The target is a cupin type-2 domain-containing protein from Hyphomicrobiales, possibly just one domain of it: MMPQKDVQISVSTYDIPAGAKLPEHKHPHPRYGYMQSGTLRVTNLDVNKTETYSAGSFILEAVDQWHKAENIGSEPVKLLVIDVKPKGAVATVLKAD

The starting binder is a nanobody, numbered sequentially along its chain: EVQLVESGGGLVQPGGSLRLSCTTSTSLGNTKLIGWYRQAPGKQRELVASIRRSGKIKYADSMKGRFTISRDNARNTVFLEMNNLTTEDTAVYYCNADVWITEFIVIDYWGQGTQVTVSS

Modelled complex:
């Protein structure tokens, strides 16, 4: 019988200033987003699909897929984020330099 | 807020050399990517050279062999050495950096530019 890992559910808020970018990254574990304000463009590089999210939208991020994001609006993006992952696991992996 | 300050531009004769400097108000270790762009009148801004935090360097193909990018991490300064200049190199040269503001978010900063004029 394998040891059961503790699973954490973390709720965070992020503030992404106007003009800011999230370079290529992925989430090895489930992450869910809710757009509280602003306009975020997200490009999934694994499937070559780009979507734009605005206030009131949910972001259902694909597990372990490379993507990037940009605040394309003039106001800060306020994003509520829910991570479901093993205790101590990283939520985000940046693409190597 | 990060500031990028260029210096070293000026008037030079064809075949001459110039060294540009860009001093940052943040540690170079906080930059994802820093380098030089240029814009000639009536043309689009184009990459000249860049250096990543890792030290990996990229040059635009047309500048390869004549221009050298380097950095001094202790002085938070990036250099562009330009040799064998021609009138085609006349442009405003801009320092540009992607700077980490959190572990996962970058903001793109531009300097005000320094004029390089190659004329006899």
């Amino acid at each position: 019988m394998m040891p059961q890992k503790d699973v954490q559910i973390s709720v965070s808020t992020y503030d992404i200033p106007a003009g800011a970018k999230l370079p290529e990254h992925k989430h090895p574990h489930p992450r869910y987003g809710y757009m509280q304000s602003g306009t975020l463009r997200v490009t999934n590089l694994d499937v070559n699909k780009t979507e734009t999210y605005s206030a009131g939208s949910f972001i259902l991020e694909a597990v372990d897929q490379w993507h990037k994001a940009e605040n394309i609006g003039s106001e800060p993006v306020k994003l509520l984020v829910i991570d479901v992952k093993p205790k101590g696991a990283v939520a985000t992996v940046l693409k190597a330099d | 807020e990060v500031q990028l300050v260029e210096s070293g531009g000026g008037l030079v004769q064809p075949g001459g050399s110039l060294r540009l400097s860009c001093t940052t108000s943040t540690s170079l270790g906080n930059t994802k990517l820093i380098g030089w762009y240029r814009q000639a009148p009536g043309k689009q801004r184009e990459l000249v050279a860049s250096i990543r935090r890792s030290g990996k360097i990229k040059y635009a193909d047309s500048m390869k062999g004549r221009f050298t990018i380097s950095r001094d991490n202790a002085r938070n300064t990036v250099f562009l050495e330009m040799n064998n200049l021609t009138t085609e190199d006349t442009a405003v040269y801009y320092c540009n950096a992607d700077v980490w503001i959190t572990e996962f978010i970058v903001i793109d900063y531009w300097g005000q530019g320094t004029q390089v004029t190659v004329s006899s």

The target's site comprises strand residues between Thr13 and Leu22, along with loop residues Pro17, Pro23, Thr92, Leu94 and Asp97. The binder's CDR3 lies along the strands, CDR1 meets target Pro23, and CDR2 reaches target Asp97. All structures and binding changes here are computed, and none is confirmed by measurement.

Each variant is built on and compared with the template, the best design so far. Changes are always in the binder.

## Variant 1

Phenylalanine goes in place of CDR3's Glu103, which grazes target Leu94. For this variant, predicted affinity falls sharply. No reliable complex emerges, so contacts cannot explain why a ring fares badly in this template.

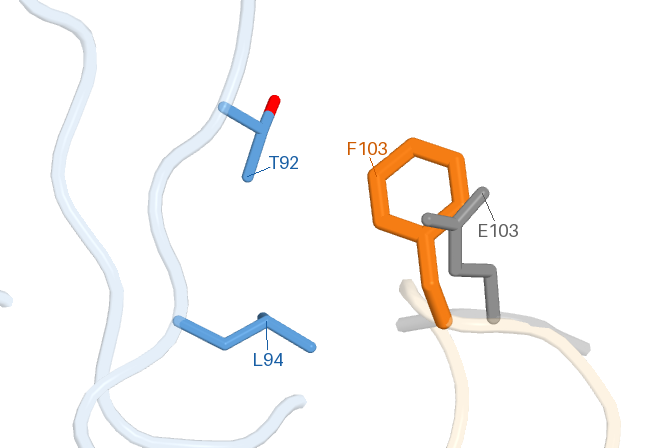
Phenylalanine in place of Glu103 near target Thr92 and Leu94, with the old side chain gray, the new one orange and target residues blue. Here and below, any dashes link polar atoms that lie close in one sampled model; the text counts only contacts that most of the models share.

## Variant 2

Aspartate goes in place of Lys32, glutamine in place of Arg53, and alanine in place of Val106. Lys32 rests on target Pro23, and Arg53 brushes target Asp97. Val106 lies against target Lys21 and Pro23, with a backbone-to-backbone hydrogen bond to Lys21.

Together the changes greatly hinder predicted binding. The binder's placement becomes uncertain, perhaps because it covers target Pro23 less well.

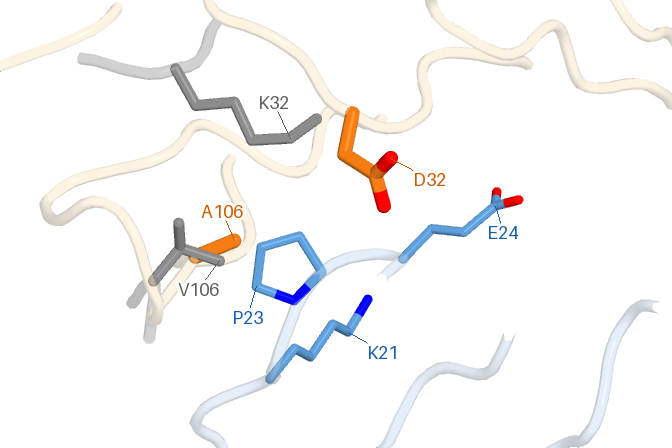
Alanine at 106 and aspartate at 32, with target Lys21, Pro23 and Glu24.

## Variant 3

Lysine goes in place of Ser54, valine in place of Trp100, and phenylalanine in place of Ile107. On the target, Ser54 hydrogen-bonds to Asp97, Trp100 covers Pro23 and Leu94, and Ile107 meets Pro17 and Ala20.

The computed result is a large loss, with no dependable binding arrangement. Losing tryptophan's broad face may contribute, but the changes cannot be separated.

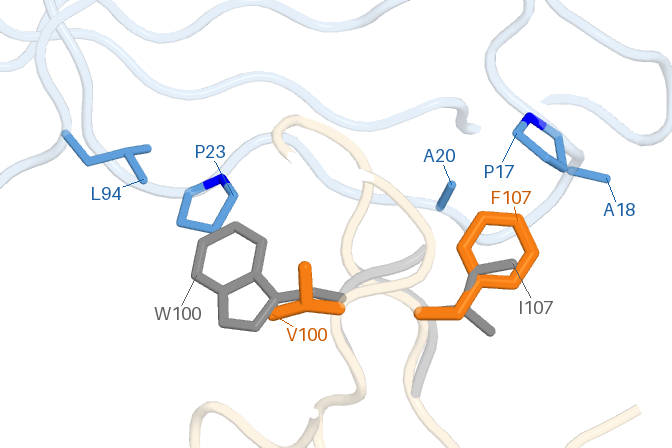
Phenylalanine at 107 and valine at 100, overlaid on the template's pose near target Pro17, Ala20, Pro23 and Leu94.

## Variant 4

Aspartate alone goes in place of Trp100, which covers target Pro23 and Leu94. Predicted affinity drops steeply, and the complex is poorly defined. A short, charged side chain probably cannot shield these nonpolar residues as an aromatic ring does.

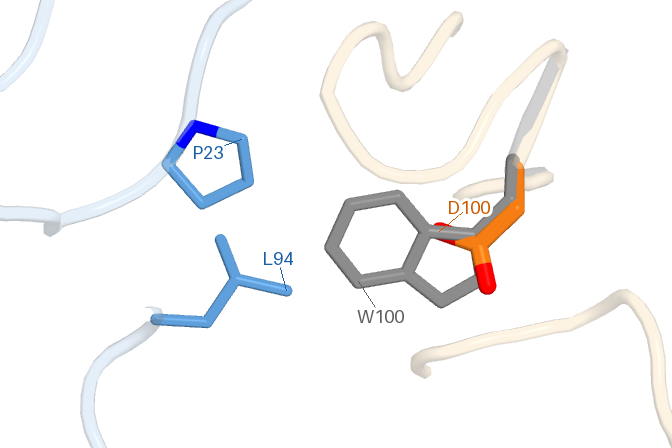
Aspartate at 100, overlaid on the template's pose beside target Pro23 and Leu94.

## Variant 5

Aspartate goes in place of Glu103, at the fringe of target Leu94. This shortening hinders predicted binding.

The slight contact persists, while binder Ile105 gains target Ala20 and binder Ile107 loses target Pro17. A shift in CDR3 may therefore be responsible.

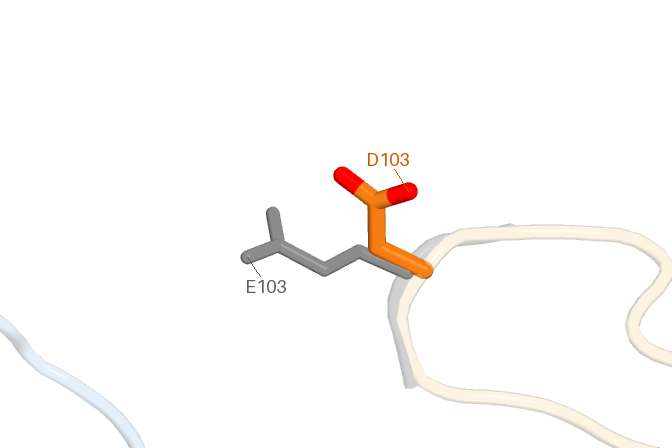
Aspartate in place of Glu103, with no target residue near enough to draw.

## Variant 6

Methionine goes in place of Trp100, alanine in place of Val106, and valine in place of Ile107. The old residues span target Pro17, Ala20, Lys21, Pro23 and Leu94.

The prediction is a heavy loss, without a credible pose. Every replacement is nonpolar but smaller, suggesting that hydrophobicity without a close fit is insufficient.

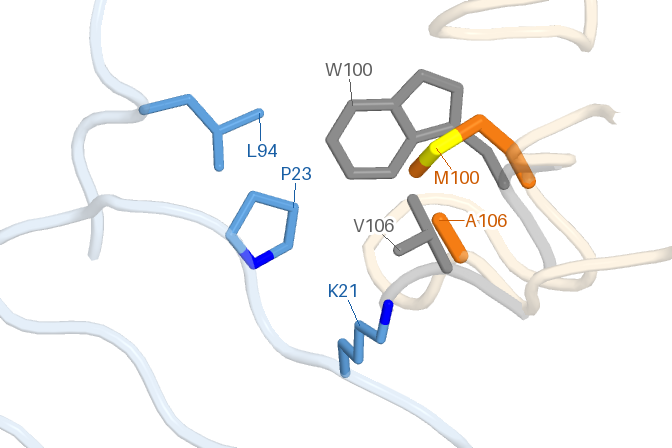
Alanine at 106 and methionine at 100, overlaid on the template's pose near target Lys21, Pro23 and Leu94.

## Variant 7

Valine goes in place of CDR3's Phe104, which sits against target Thr92 and Leu94. Predicted affinity falls, and the binder's position is uncertain. Valine's branched shape may suit this patch or the loop poorly.

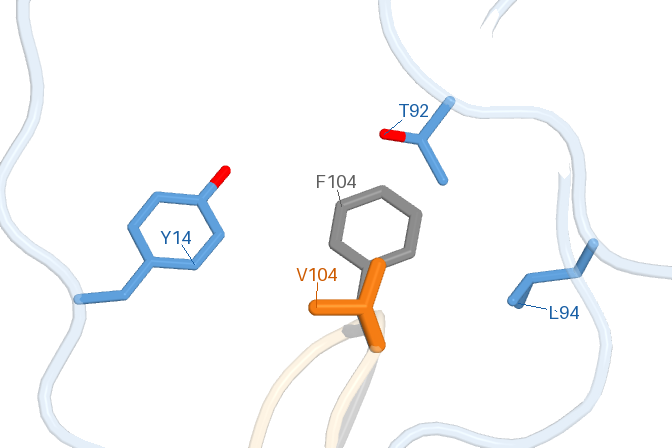
Valine at 104, with target Tyr14, Thr92 and Leu94.

## Variant 8

Arginine goes in place of Ser54, tryptophan in place of both Ile101 and Phe104, and glutamate in place of Val106. On the target, the old residues touch Asp97, Pro17, the Thr92 and Leu94 patch, and Lys21 and Pro23, respectively.

The set severely hinders predicted binding and yields no trustworthy complex. Every side chain grows, so crowding is plausible, as is the cost of burying a charge.

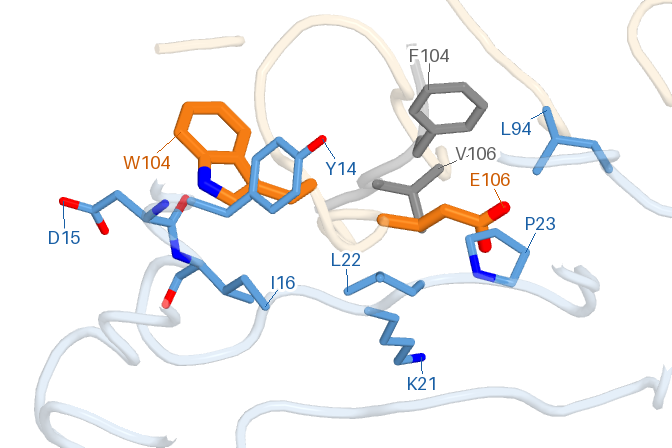
Tryptophan at 104 and glutamate at 106, overlaid on the template's pose near target Tyr14, Lys21, Pro23 and Leu94.

## Variant 9

Serine goes in place of Gly29, and glutamine in place of both Thr102 and Ile107. Only Ile107 has steady contacts, with target Pro17 and Ala20. The computed result is a gain, and this variant becomes the template.

Ser29 makes no lasting contact, Gln107 skims target Pro17 and Ala18, and Gln102 hydrogen-bonds to the backbone of target Asp15. Glutamine's long reach and amide suit an exposed strand backbone, although no change is tested alone.

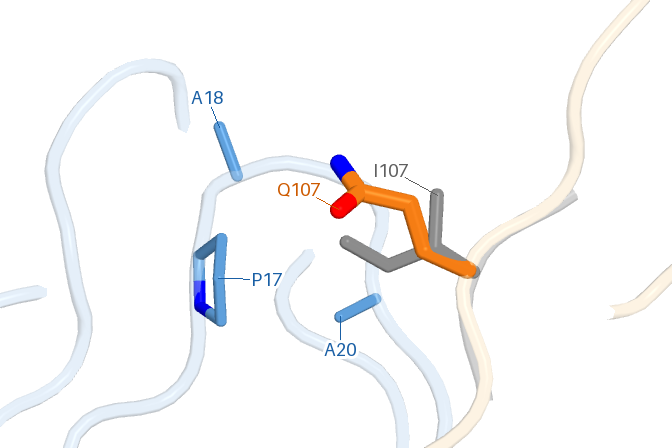
Glutamine in place of Ile107, with target Pro17, Ala18 and Ala20.

## Variant 10

Glycine goes in place of Ile101, which leans on target Pro17. Predicted affinity falls sharply.

That contact disappears. Binder Glu103 picks up target Tyr14, but binder Arg52 and Val106 lose their packing against target Asp97 and Lys21, respectively. Isoleucine probably both covers the proline and steadies CDR3, whereas glycine loosens it.

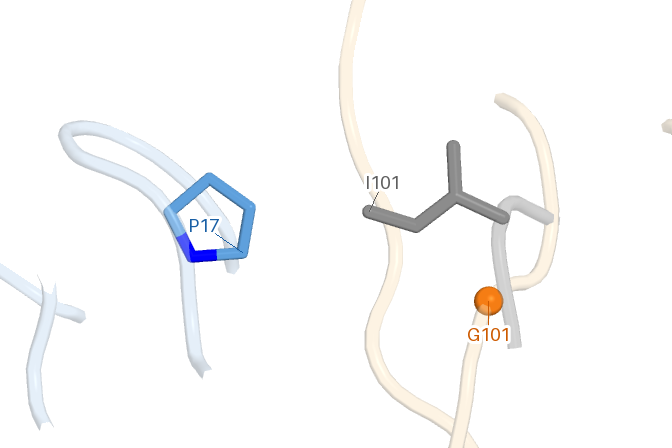
Glycine in place of Ile101, beside target Pro17.

## Variant 11

Asparagine goes in place of Arg52, lysine in place of Gln102, and tryptophan in place of Gln107. Arg52 forms a salt bridge with target Asp97, Gln102 bonds to target Asp15's backbone, and Gln107 brushes target Pro17 and Ala18.

The combination greatly hinders predicted binding. With no settled pose, the cause is unclear.

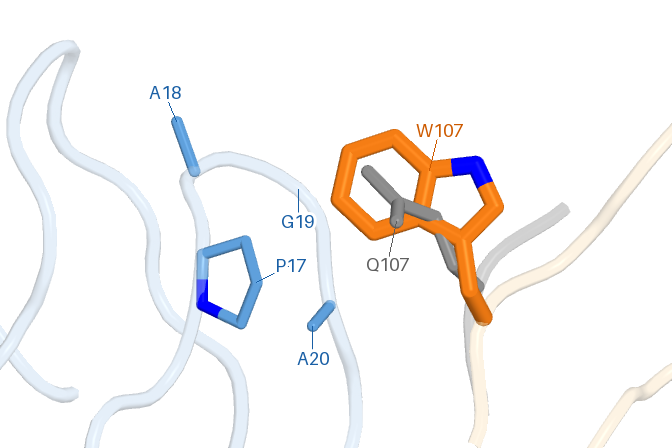
Tryptophan at 107, with target Pro17, Ala18, Gly19 and Ala20.

## Variant 12

Tyrosine goes in place of CDR1's Lys32, which rests on target Pro23. The predicted result is a gain, making this the new template.

Tyr32 keeps the contact, and binder Lys56 now lies against target Asp97. A flat aromatic ring likely fits proline better than a flexible, charged chain does.

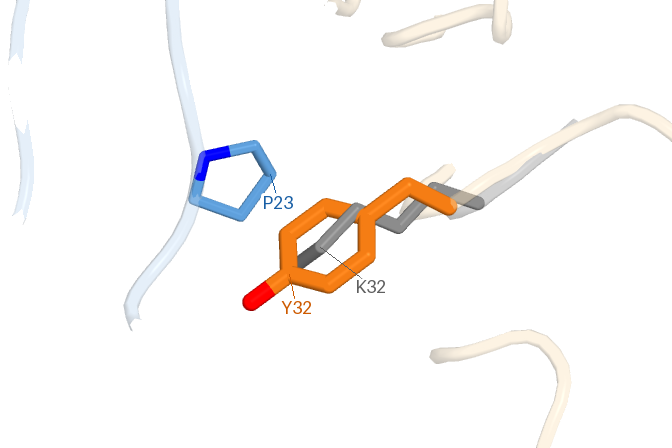
Tyrosine in place of Lys32, beside target Pro23.

## Variant 13

Phenylalanine goes in place of Trp100, proline in place of Phe104, and glutamate in place of Asp108. On the target, Trp100 covers Pro23 and Leu94, Phe104 meets Thr92 and Leu94, and Asp108 grazes Gly19. Predicted affinity stays about level, so the template stands.

Phe100 keeps only target Leu94, and Glu108 has no steady partner. Pro104 adds target Tyr14 and Leu22 to that position's contacts, and binder Gln102 also reaches Tyr14. Gains and losses may cancel.

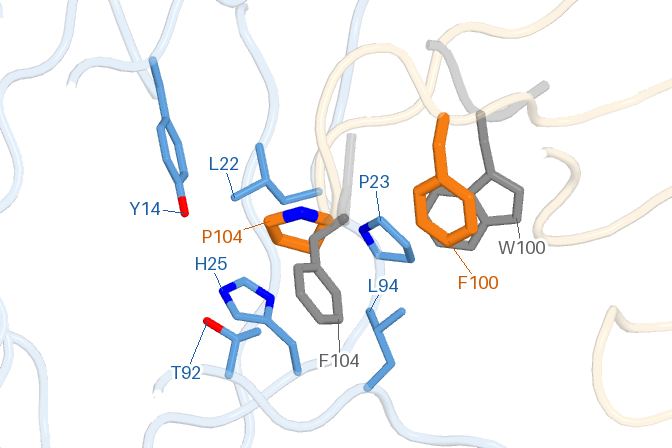
Proline at 104 and phenylalanine at 100, with target Tyr14, Leu22, Pro23, Thr92 and Leu94.

## Variant 14

Proline goes in place of Arg52, methionine in place of Ser54, arginine in place of Gln102, and alanine in place of Ile105. Arg52 and Ser54 hold target Asp97, Gln102 bonds to target Asp15, and Ile105 nestles against target Ile16 and Leu22.

These changes badly hinder predicted binding, leaving the pose unresolved. Losing polar partners for target Asp97 and nonpolar bulk at 105 could both matter.

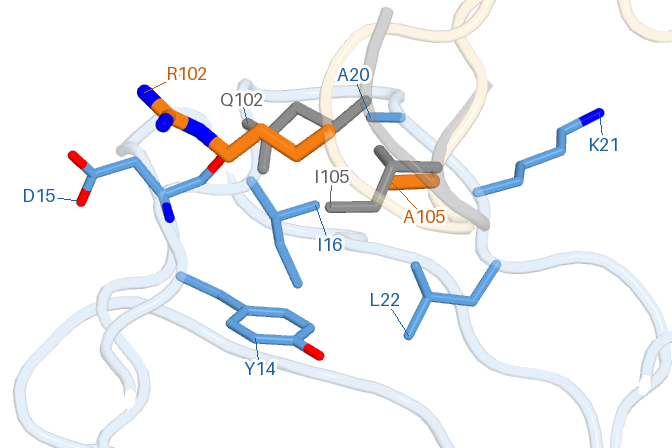
Alanine at 105 and arginine at 102, with target Tyr14, Asp15, Ile16 and Leu22.

## Variant 15

Serine goes in place of Arg52, the salt-bridge partner of target Asp97. The computed result is near parity, and the template stays. Ser52 hydrogen-bonds to the same aspartate, suggesting that a neutral donor is sufficient.

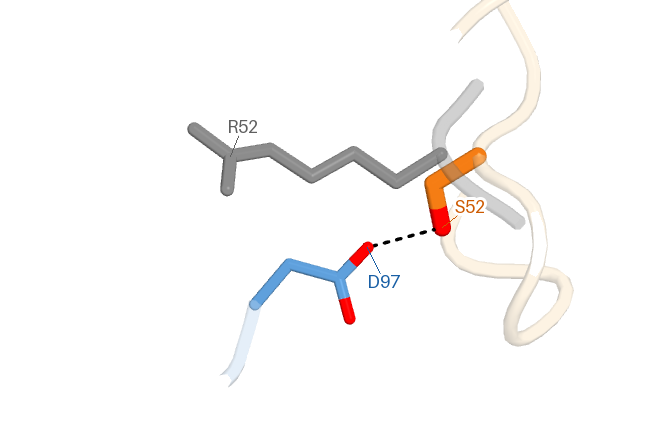
Serine in place of Arg52, beside target Asp97.

## Variant 16

Aspartate goes in place of Val106, which bonds to target Lys21's backbone and lies against Lys21 and Pro23. Predicted affinity plunges, and no convincing complex forms. Despite the nearby lysine, the position probably needs nonpolar packing, and aspartate is also less suited than valine to strand pairing.

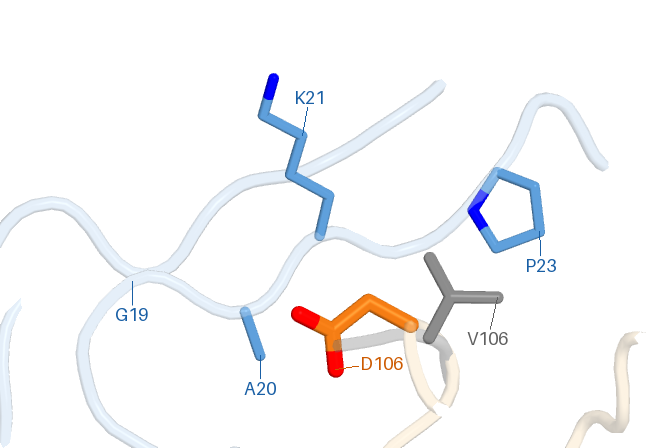
Aspartate at 106, with target Gly19, Ala20, Lys21 and Pro23.

## Variant 17

Lysine goes in place of CDR2's Arg53, which has no steady target contact in this template. The change is predicted to be roughly binding-neutral and is not kept. Lysine likewise has no partner and preserves the charge, so the interface probably changes little.

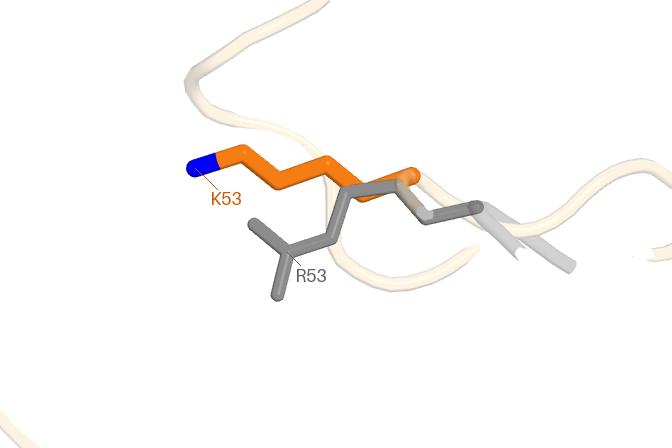
Lysine in place of Arg53, with no target residue within drawing range.

## Variant 18

Serine goes in place of Arg52, lysine in place of Ile57, phenylalanine in place of Glu103, and proline in place of Phe104. Arg52 pairs with target Asp97 and Phe104 covers target Thr92 and Leu94, while the others lack steady contacts. The predicted result is a gain, and all the changes are kept.

Ser52 hydrogen-bonds to target Asp97, and Lys57 stays clear of the target. Pro104 fits against target Tyr14, Leu22 and Thr92, while Phe103 takes over target Thr92 and Leu94. Phe103 fared badly in variant 1, so proline may make room for its ring, though the backgrounds differ elsewhere too.

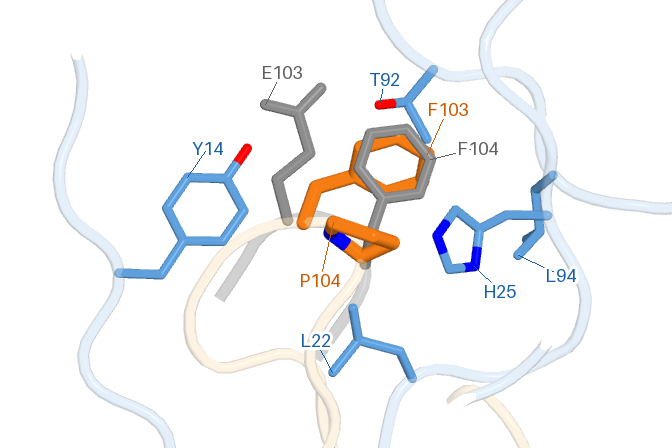
Proline at 104 and phenylalanine at 103, with target Tyr14, Leu22, Thr92 and Leu94.

## The resulting design

Variant 18 is the best overall, combining its changes with those of variants 9 and 12: EVQLVESGGGLVQPGGSLRLSCTTSTSLSNTYLIGWYRQAPGKQRELVASISRSGKKKYADSMKGRFTISRDNARNTVFLEMNNLTTEDTAVYYCNADVWIQFPIVQDYWGQGTQVTVSS

Its predicted binding is far better than the starting binder's, with moderate confidence in the modelled interface.

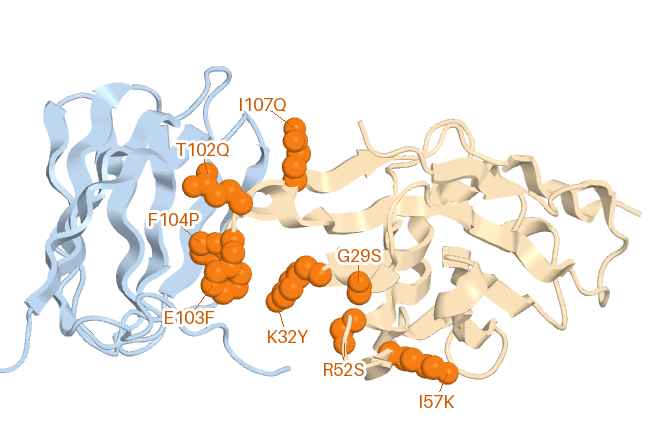
The final complex, with the target pale blue, the binder pale orange and side chains that differ from the start as orange spheres.

## What this target wants

The predictions favor a closely fitted, largely nonpolar CDR3. Trp100 covers target Pro23 and Leu94, helped by aromatic Tyr32 from CDR1. Ile101 covers target Pro17, and Ile105 meets target Tyr14, Ile16 and Leu22. Val106 provides packing while its backbone pairs with target Lys21. Phe103 and Pro104 are favored as a pair over the target's Tyr14, Leu22, Thr92 and Leu94 patch.

Polar groups suit the edges. Binder Ser52, Ser54 and Lys56 hydrogen-bond to target Asp97, and binder Asp98 forms a salt bridge with target Lys21.

The predictions disfavor aspartate at binder positions 100, 103 or 106, glycine at 101, valine at 104, and phenylalanine at 103 as a lone change to the starting binder.